# An antibody against a plasmid stabilization protein, mutation by mutation

A phenylalanine projects from a helix of the *Aggregatibacter actinomycetemcomitans* plasmid stabilization system protein, and both chains of the starting antibody Fv gather around its ring. The surrounding site is mostly helical, mixing hydrophobic and acidic side chains, with a strand at one edge. All structures and binding effects described here come from computation, not experiment.

Target: MHKIIYSENAVQDFEHIVFDLTEYAGFSSAITIFEDIKQAIEVLAYMPLMGVAGSVEGTREIYVRGYRIVYRVSSTEIQISTIIHCKRLYPNFFSNHAFF

Starting Fv: VH: QVQLLESGGGLVQPGGSLRLSCAASGFTYNISFSSWVRQAPGKGLEWVSGISSDGDRIYYADSVKGRFTISRDNSKNTLYLQMNSLRAEDTAVYYCARPDFLLLGGKAFDYWGQGTLVTVSS VL: QSVLTQPPSASGTPGQRVTISCSGSSSNIGGSFVSWYQQLPGTAPKLLIYKNNNRPSGVPDRFSGSKSGTSASLAISGLQSEDEADYYCSALEGNTPTFVFGGGTKLTVL

Predicted structure:
Amino acid sequence: MHKIIYSENAVQDFEHIVFDLTEYAGFSSAITIFEDIKQAIEVLAYMPLMGVAGSVEGTREIYVRGYRIVYRVSSTEIQISTIIHCKRLYPNFFSNHAFF
Amino acid sequence: QVQLLESGGGLVQPGGSLRLSCAASGFTYNISFSSWVRQAPGKGLEWVSGISSDGDRIYYADSVKGRFTISRDNSKNTLYLQMNSLRAEDTAVYYCARPDFLLLGGKAFDYWGQGTLVTVSS
Amino acid sequence: QSVLTQPPSASGTPGQRVTISCSGSSSNIGGSFVSWYQQLPGTAPKLLIYKNNNRPSGVPDRFSGSKSGTSASLAISGLQSEDEADYYCSALEGNTPTFVFGGGTKLTVL
């Protein structure tokens, strides 16, 4: 079972997600989404390779509640690099990949 | 072990200024939403101000807006409160407090310092 | 005058059950989680209850919390002399990370 490690950037991403969702959709919705993301990340401890190959070499990605979770796998750890709104990476209708 | 340590309290005259510091150490994640909470002698708790982990979002209680400025230096794991135009009613013990973000979702303060006393008196 | 309303005092004898109420509005308790803090004389507050009814590690199960509508309650069963303290409720105010506290309840163990 791999150990989950959050980068400081990933902690900041989580904080912003909760505050933004609270302002947009209210606290109850924000906490529900936060806990779904957290639970999906915790599954990676048992299934480290379940994510697809990421856009950045050496990374993997899972998707939950409209968020992309980017992580790396070592022999003992799951390293969460960032948690990103899918809308920021797909501003255009034509592609699931970031432009440039 | 986790520690929050306030400093910079003291005696100051009305209209004066004072800067409080809060040093954080021993946390698994050094950067988190952080707040100042104060308690006047013999009175209850009053939330004063909060700042997001990256400093991008800053919030104040109405009682201190325009007079107090919260800031942080993440390279030193230190939270600041600049207090200007001090009044007698600002006399209080000032605590810094922060949540365990990953456990509590940033909505409860489970880490508190010991407090630093600010006395505003002529 | 605190945003959240608590009785200023409460009392009980050892072994009894005591409840402390906390009343707010739809903009705070009604829309967010309630936390409770215990403050022993001369010390910083300590988190006692979070997310309405959860206990952090190290808090005895004789402490319990509940929330209904715009009100919350802290219950202490099997009251002990070391429970003599001030108790504060807290909630998020509005849709930003701003917080409000109750005025506090001084619990006396007779």
């Amino acid at each position: 079972m791999h150990k989950i490690i959050y980068s400081e950037n990933a902690v900041q991403d989580f904080e912003h997600i909760v505050f933004d969702l609270t302002e947009y959709a209210g606290f109850s919705s924000a906490i529900t989404i936060f806990e779904d993301i957290k639970q999906a990340i915790e599954v990676l401890a048992y299934m480290p390779l379940m994510g697809v190959a990421g856009s950045v070499e050496g990374t993997r990605e899972i998707y939950v509640r409209g968020y992309r979770i980017v992580y790396r796998v070592s022999s003992t750890e799951i390293q969460i690099s960032t948690i990103i709104h899918c809308k920021r990476l797909y501003p255009n209708f034509f592609s699931n990949h970031a432009f440039f | 072990q986790v520690q929050l340590l306030e400093s910079g309290g003291g005696l100051v005259q009305p209209g004066g200024s004072l800067r409080l510091s809060c040093a954080a150490s021993g946390f698994t994640y050094n950067i988190s939403f952080s707040s100042w909470v104060r308690q006047a002698p013999g009175k209850g708790l009053e939330w004063v101000s909060g700042i997001s982990s990256d400093g991008d979002r800053i919030y104040y209680a109405d009682s201190v807006k325009g007079r107090f400025t919260i800031s942080r230096d993440n390279s030193k794991n230190t939270l600041y409160l600049q207090m200007n135009s001090l009044r007698a009613e600002d006399t209080a013990v000032y605590y810094c407090a922060r949540p365990d973000f990953l456990l509590l979702g940033g909505k409860a303060f489970d880490y508190w310092g010991q407090g630093t006393l600010v006395t505003v008196s002529s | 005058q605190s945003v959240l309303t608590q009785p200023p005092s409460a009392s009980g004898t050892p072994g009894q059950r005591v409840t402390i109420s906390c009343s707010g509005s739809s903009s705070n308790i009604g829309g967010s989680f309630v936390s409770w803090y215990q403050q022993l004389p001369g010390t910083a507050p300590k988190l006692l209850i979070y997310k309405n009814n959860n206990r952090p590690s190290g808090v005895p199960d004789r402490f319990s919390g509940s929330k209904s509508g715009t009100s919350a309650s802290l219950a202490i069963s099997g009251l002990q002399s070391e429970d003599e303290a001030d108790y504060y409720c807290s909630a998020l105010e509005g849709n930003t990370p701003t917080f409000v506290f109750g005025g506090g309840t001084k619990l006396t163990v007779l």

Binder residues are marked HC (heavy chain) or LC (light chain); unmarked residues, such as that phenylalanine, F27, are the target's. Numbering is sequential along each chain. Each step mutates the best design so far, called the reference.

## HC S52T

Swapping in HC S52T is predicted to leave binding about the same. This CDR-H2 serine only grazes E15, whereas threonine rests against F19. The extra methyl group fits without evident benefit, so serine stays.

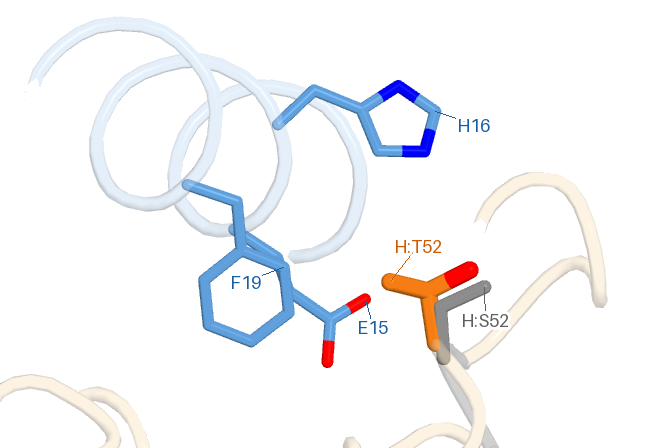
HC S52T near target E15, H16 and F19, with the old side chain gray, the new one orange and target residues blue. The close-ups each come from a single predicted structure, whose polar contacts are dashed; the text follows the consensus of the predictions, so the two can differ.

## LC P97V

With LC P97V, the binder likely ranks above the reference. Both residues meet F19 from CDR-L3, so the differences lie elsewhere: HC R57 gains H16, HC Y59 gains F19, and HC F101 trades F14, E15 and F34 for Y6. Releasing proline's backbone constraint may let the interface settle differently. The mutation is carried forward.

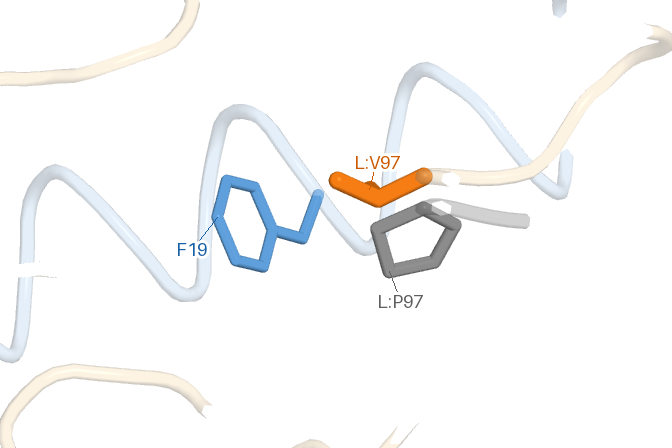
LC P97V beside target F19.

## HC S53D

The HC S53D form is predicted to perform worse than the reference. In CDR-H2, serine hydrogen-bonds to E15 through both backbone and side chain. Aspartate keeps the backbone bond and adds one to H16, but brings its negative charge close to E15. Repulsion probably outweighs the new contact.

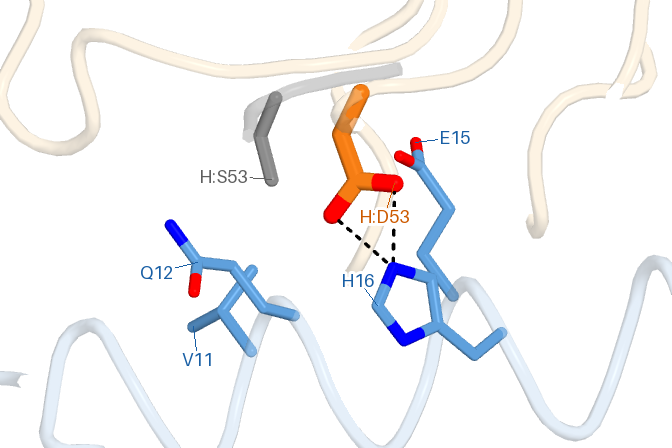
HC S53D among target V11, Q12, E15 and H16.

## HC L102Q

For HC L102Q, the computed result is a loss in binding. This CDR-H3 leucine lies against F14, E15 and F34. Glutamine gives up that packing and makes only a backbone hydrogen bond to K38, suggesting that a polar amide suits the aromatic patch poorly.

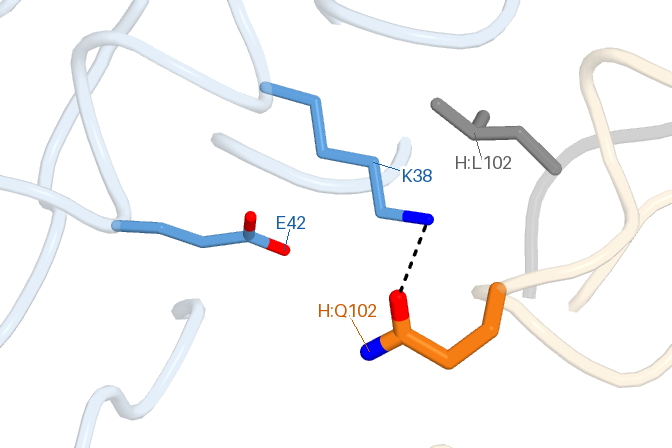
HC L102Q with target K38 and E42, the old binder overlaid on the new pose.

## LC N95S

Introducing LC N95S is expected to weaken binding greatly. The CDR-L3 asparagine brushes T22, E23, G26 and F27; serine brushes only T22 and E23. Farther away, HC Y29 loses its hydrogen bond to the Y6 backbone. Such light local contacts do not explain so large a loss.

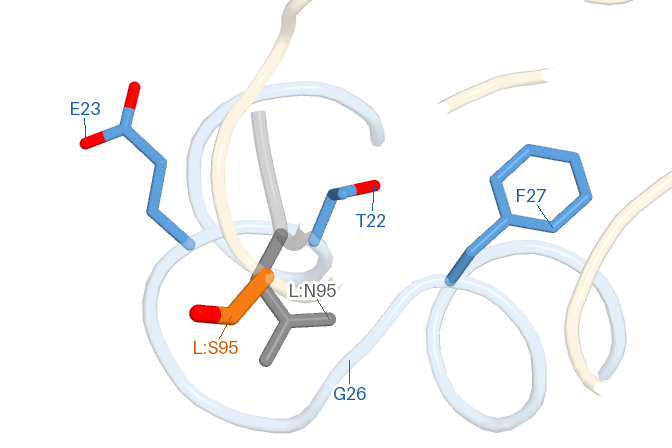
LC N95S near target T22, E23, G26 and F27.

## HC S52Y

With HC S52Y, the binder likely falls below the reference. Serine now touches F19, and tyrosine adds H16 and a hydrogen bond to D20. However, HC R57 loses its packing against H16 and F19, and HC Y59 leaves F19. Where threonine was tolerated, the bulky ring seems to displace useful neighbours.

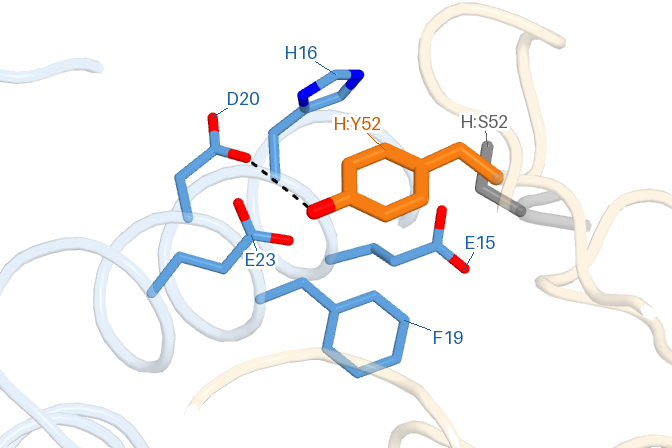
HC S52Y among target E15, H16, F19, D20 and E23.

## LC L92Q

The LC L92Q form is modelled as binding better than the reference. Leucine and glutamine both lie against F27 from CDR-L3. Elsewhere, HC F101 leaves Y6 and regains F14, E15 and F34, while HC L102 loses F34. The benefit may be indirect, since the local contact does not explain it. This mutation joins LC P97V in the reference.

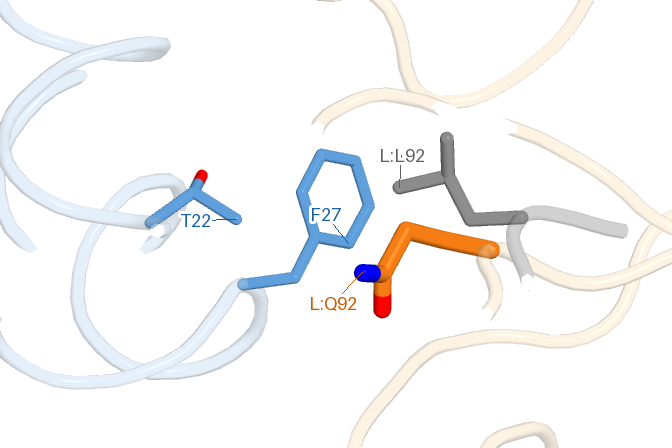
LC L92Q beside target T22 and F27.

## LC G31L

For LC G31L, the predicted result is parity with the reference. This CDR-L1 position forms a backbone-to-backbone hydrogen bond with S28 as either glycine or leucine. The added side chain finds no new partner, and glycine is retained.

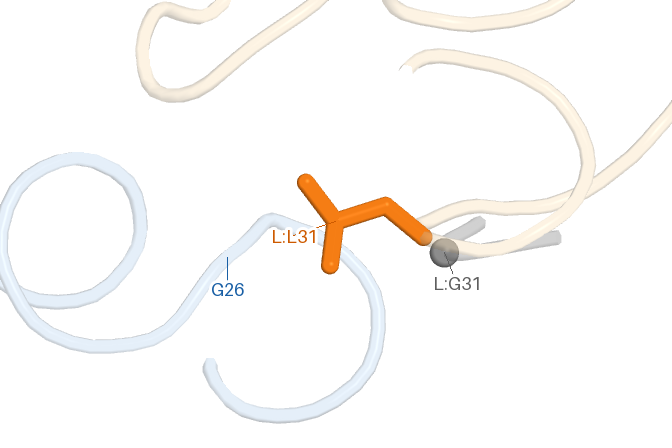
LC G31L near target G26.

## HC L102R

Swapping in HC L102R is predicted to make a much weaker binder. Leucine in the present reference nestles against Y6, V11 and F14. Arginine loses all that packing, keeping just the backbone bond to K38. As with glutamine, a hydrophilic side chain apparently cannot fill this hydrophobic spot.

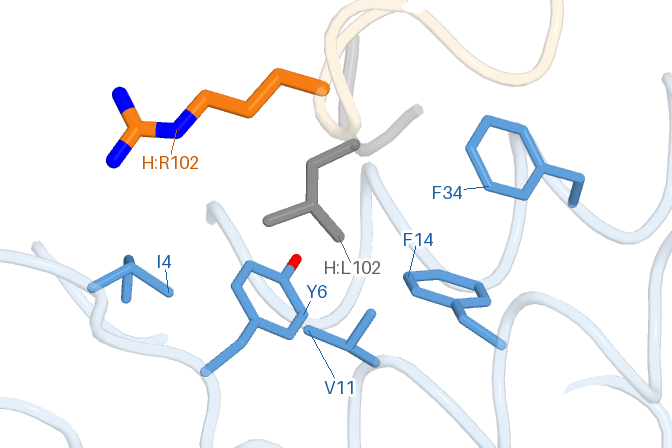
HC L102R with target I4, Y6, V11, F14 and F34.

## LC F33T

With LC F33T, the binder likely ranks below the reference. The CDR-L1 phenylalanine covers F27, S28 and I31, while threonine scarcely reaches F27. The smaller side chain presumably leaves too much of this nonpolar helix face uncovered.

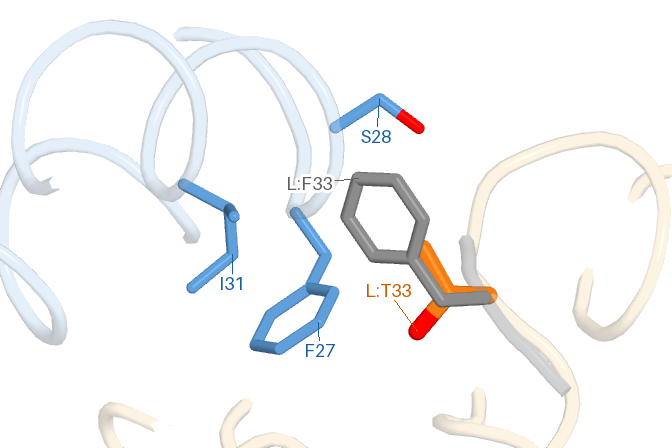
LC F33T beside target F27, S28 and I31.

## HC Y29E

The HC Y29E form is expected to bind less well than the reference. From CDR-H1, tyrosine rests on Y6 and V11 and hydrogen-bonds to the Y6 backbone. Glutamate holds no lasting contact, and HC K107 also loses F27, I31 and E35. The ring may anchor the strand edge and steady the wider pose.

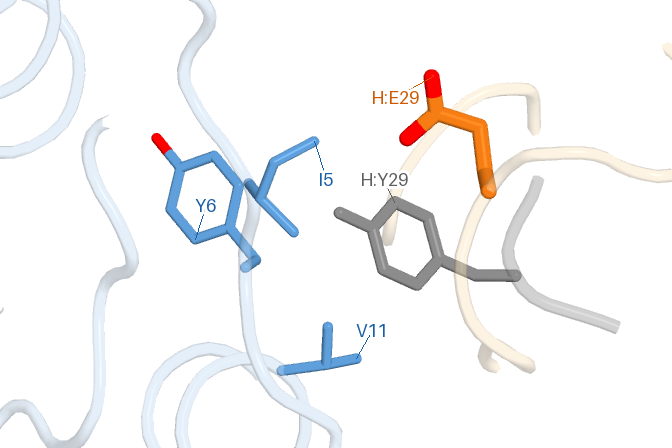
HC Y29E near target I5, Y6 and V11.

## LC Q92I

For LC Q92I, computed binding is level with the reference. Isoleucine preserves the F27 contact while CDR-H3 rearranges its own. Since a nonpolar residue matches glutamine, polarity alone is unlikely to explain the earlier gain over leucine. Glutamine stays.

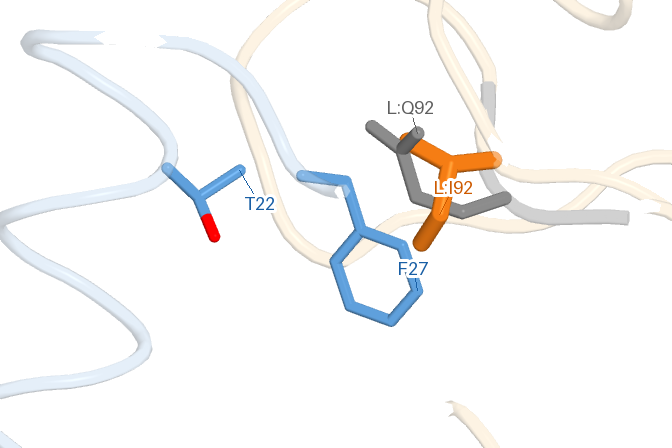
LC Q92I beside target T22 and F27.

## HC K107F

Introducing HC K107F is predicted to give an equally good binder. The CDR-H3 lysine lies along F27 and I31 and forms a salt bridge with E35. Phenylalanine keeps the packing and adds V18, but sacrifices the bridge. The changes seem to cancel, and lysine remains.

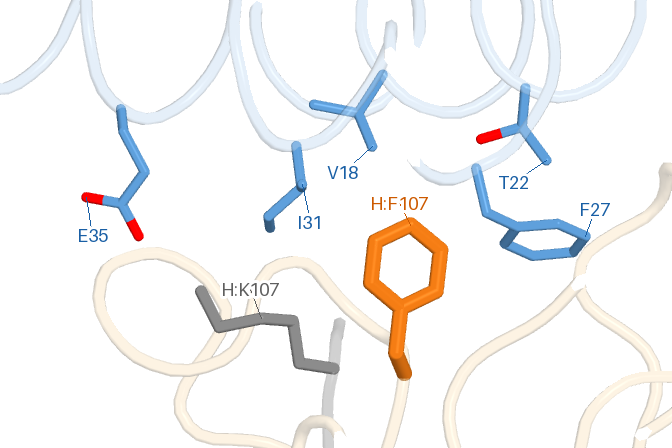
HC K107F among target V18, T22, F27, I31 and E35.

## HC F101T

With HC F101T, the binder likely drops below the reference. This CDR-H3 ring sits among F14, E15, V18 and F34, where threonine makes no persistent contact. HC L103 picks up E15 and V18, but apparently cannot replace a large aromatic group between the helices.

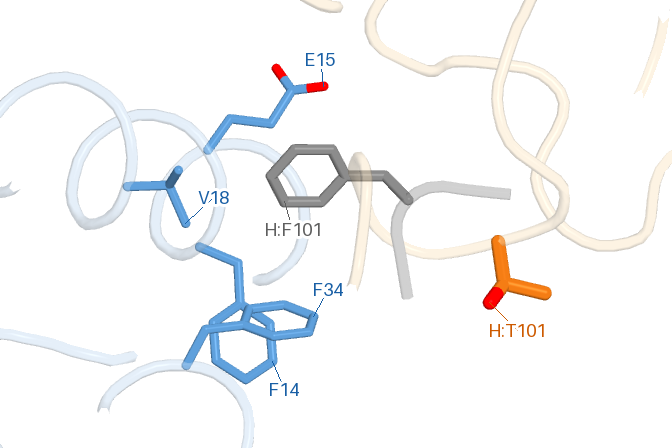
HC F101T with target F14, E15, V18 and F34.

## HC S52N

The HC S52N form is predicted to perform on a par with the reference. Asparagine touches F19 as serine does, and HC D56 gains a hydrogen bond to H16. Together with threonine and tyrosine, this suggests room for modest side chains only. Serine is kept.

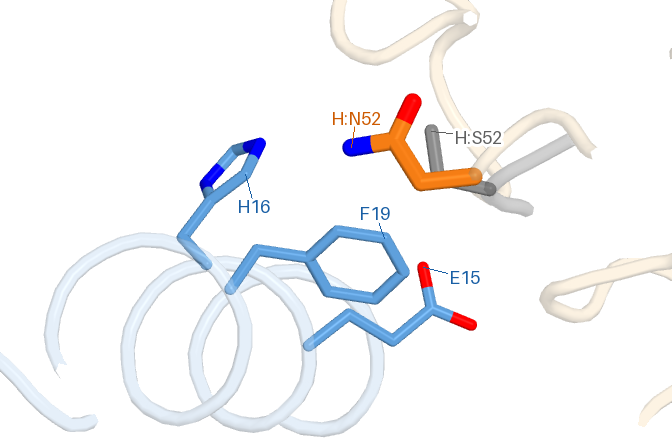
HC S52N near target E15, H16 and F19.

## HC S32Y

For HC S32Y, the modelled result is a large loss in binding. Either residue merely skims E15, but with tyrosine, HC Y29 loses its hydrogen bond and its packing against Y6 and V11. The added bulk probably reshapes CDR-H1 and dislodges that anchor.

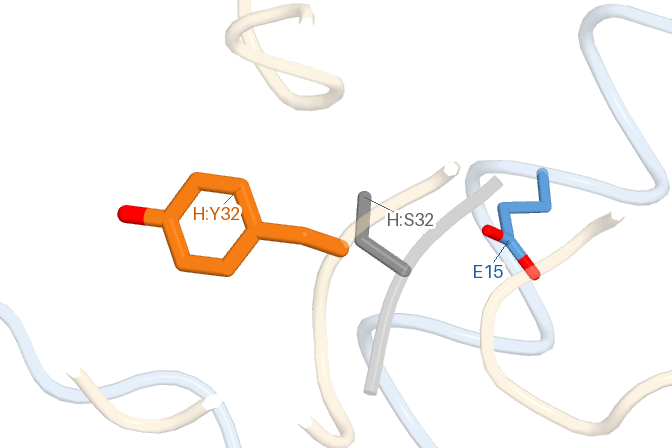
HC S32Y beside target E15.

## HC F33Y

Swapping in HC F33Y is expected to leave binding essentially unchanged. Both CDR-H1 residues bond to E15 through the backbone and set a ring against F19. The hydroxyl adds no target contact, so phenylalanine stays.

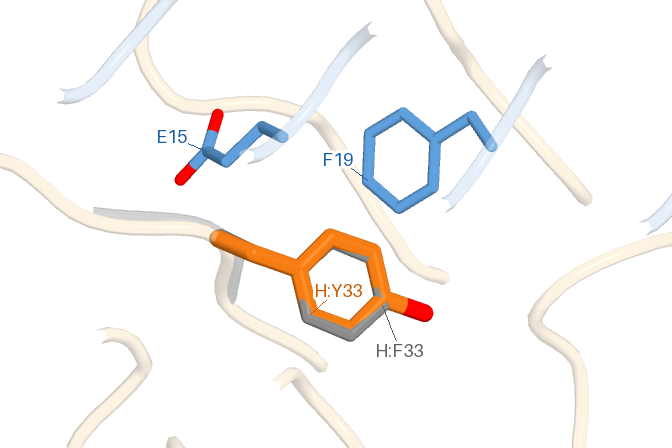
HC F33Y with target E15 and F19.

## What this target wants

The best design is LC P97V + LC L92Q, predicted with a confident interface and to bind far better than the start.

Final Fv: VH: QVQLLESGGGLVQPGGSLRLSCAASGFTYNISFSSWVRQAPGKGLEWVSGISSDGDRIYYADSVKGRFTISRDNSKNTLYLQMNSLRAEDTAVYYCARPDFLLLGGKAFDYWGQGTLVTVSS VL: QSVLTQPPSASGTPGQRVTISCSGSSSNIGGSFVSWYQQLPGTAPKLLIYKNNNRPSGVPDRFSGSKSGTSASLAISGLQSEDEADYYCSAQEGNTVTFVFGGGTKLTVL

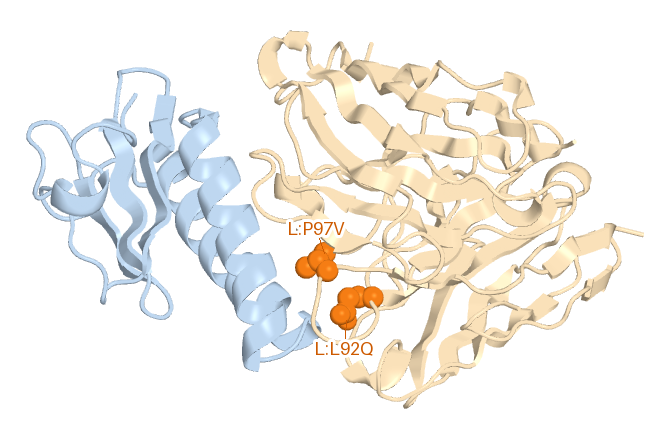
The final complex, with the target pale blue, the binder pale orange and the mutated side chains as orange spheres.

The predictions favor large hydrophobic side chains at the main anchors: HC F101 against F14, V18 and F34; HC L102 against Y6, V11 and F14; HC Y29 at the strand edge; and LC F33 over F27 and I31. Either phenylalanine or tyrosine at HC 33 serves F19.

Around these, the modelled interface pairs neutral HC S53 with E15, HC D54 with H16, HC R57 with D20, and LC K51 and HC K107 with E35, although phenylalanine does as well at HC 107. In CDR-L3, the predictions favor valine at LC 97, glutamine or isoleucine at LC 92, and asparagine at LC 95, whose backbone bonds to that of E23 in the final model.

They disfavor small or hydrophilic replacements for the anchors, negative charge beside E15, and bulky rings at HC 32 or HC 52, where a larger side chain appears to cost its neighbours their contacts.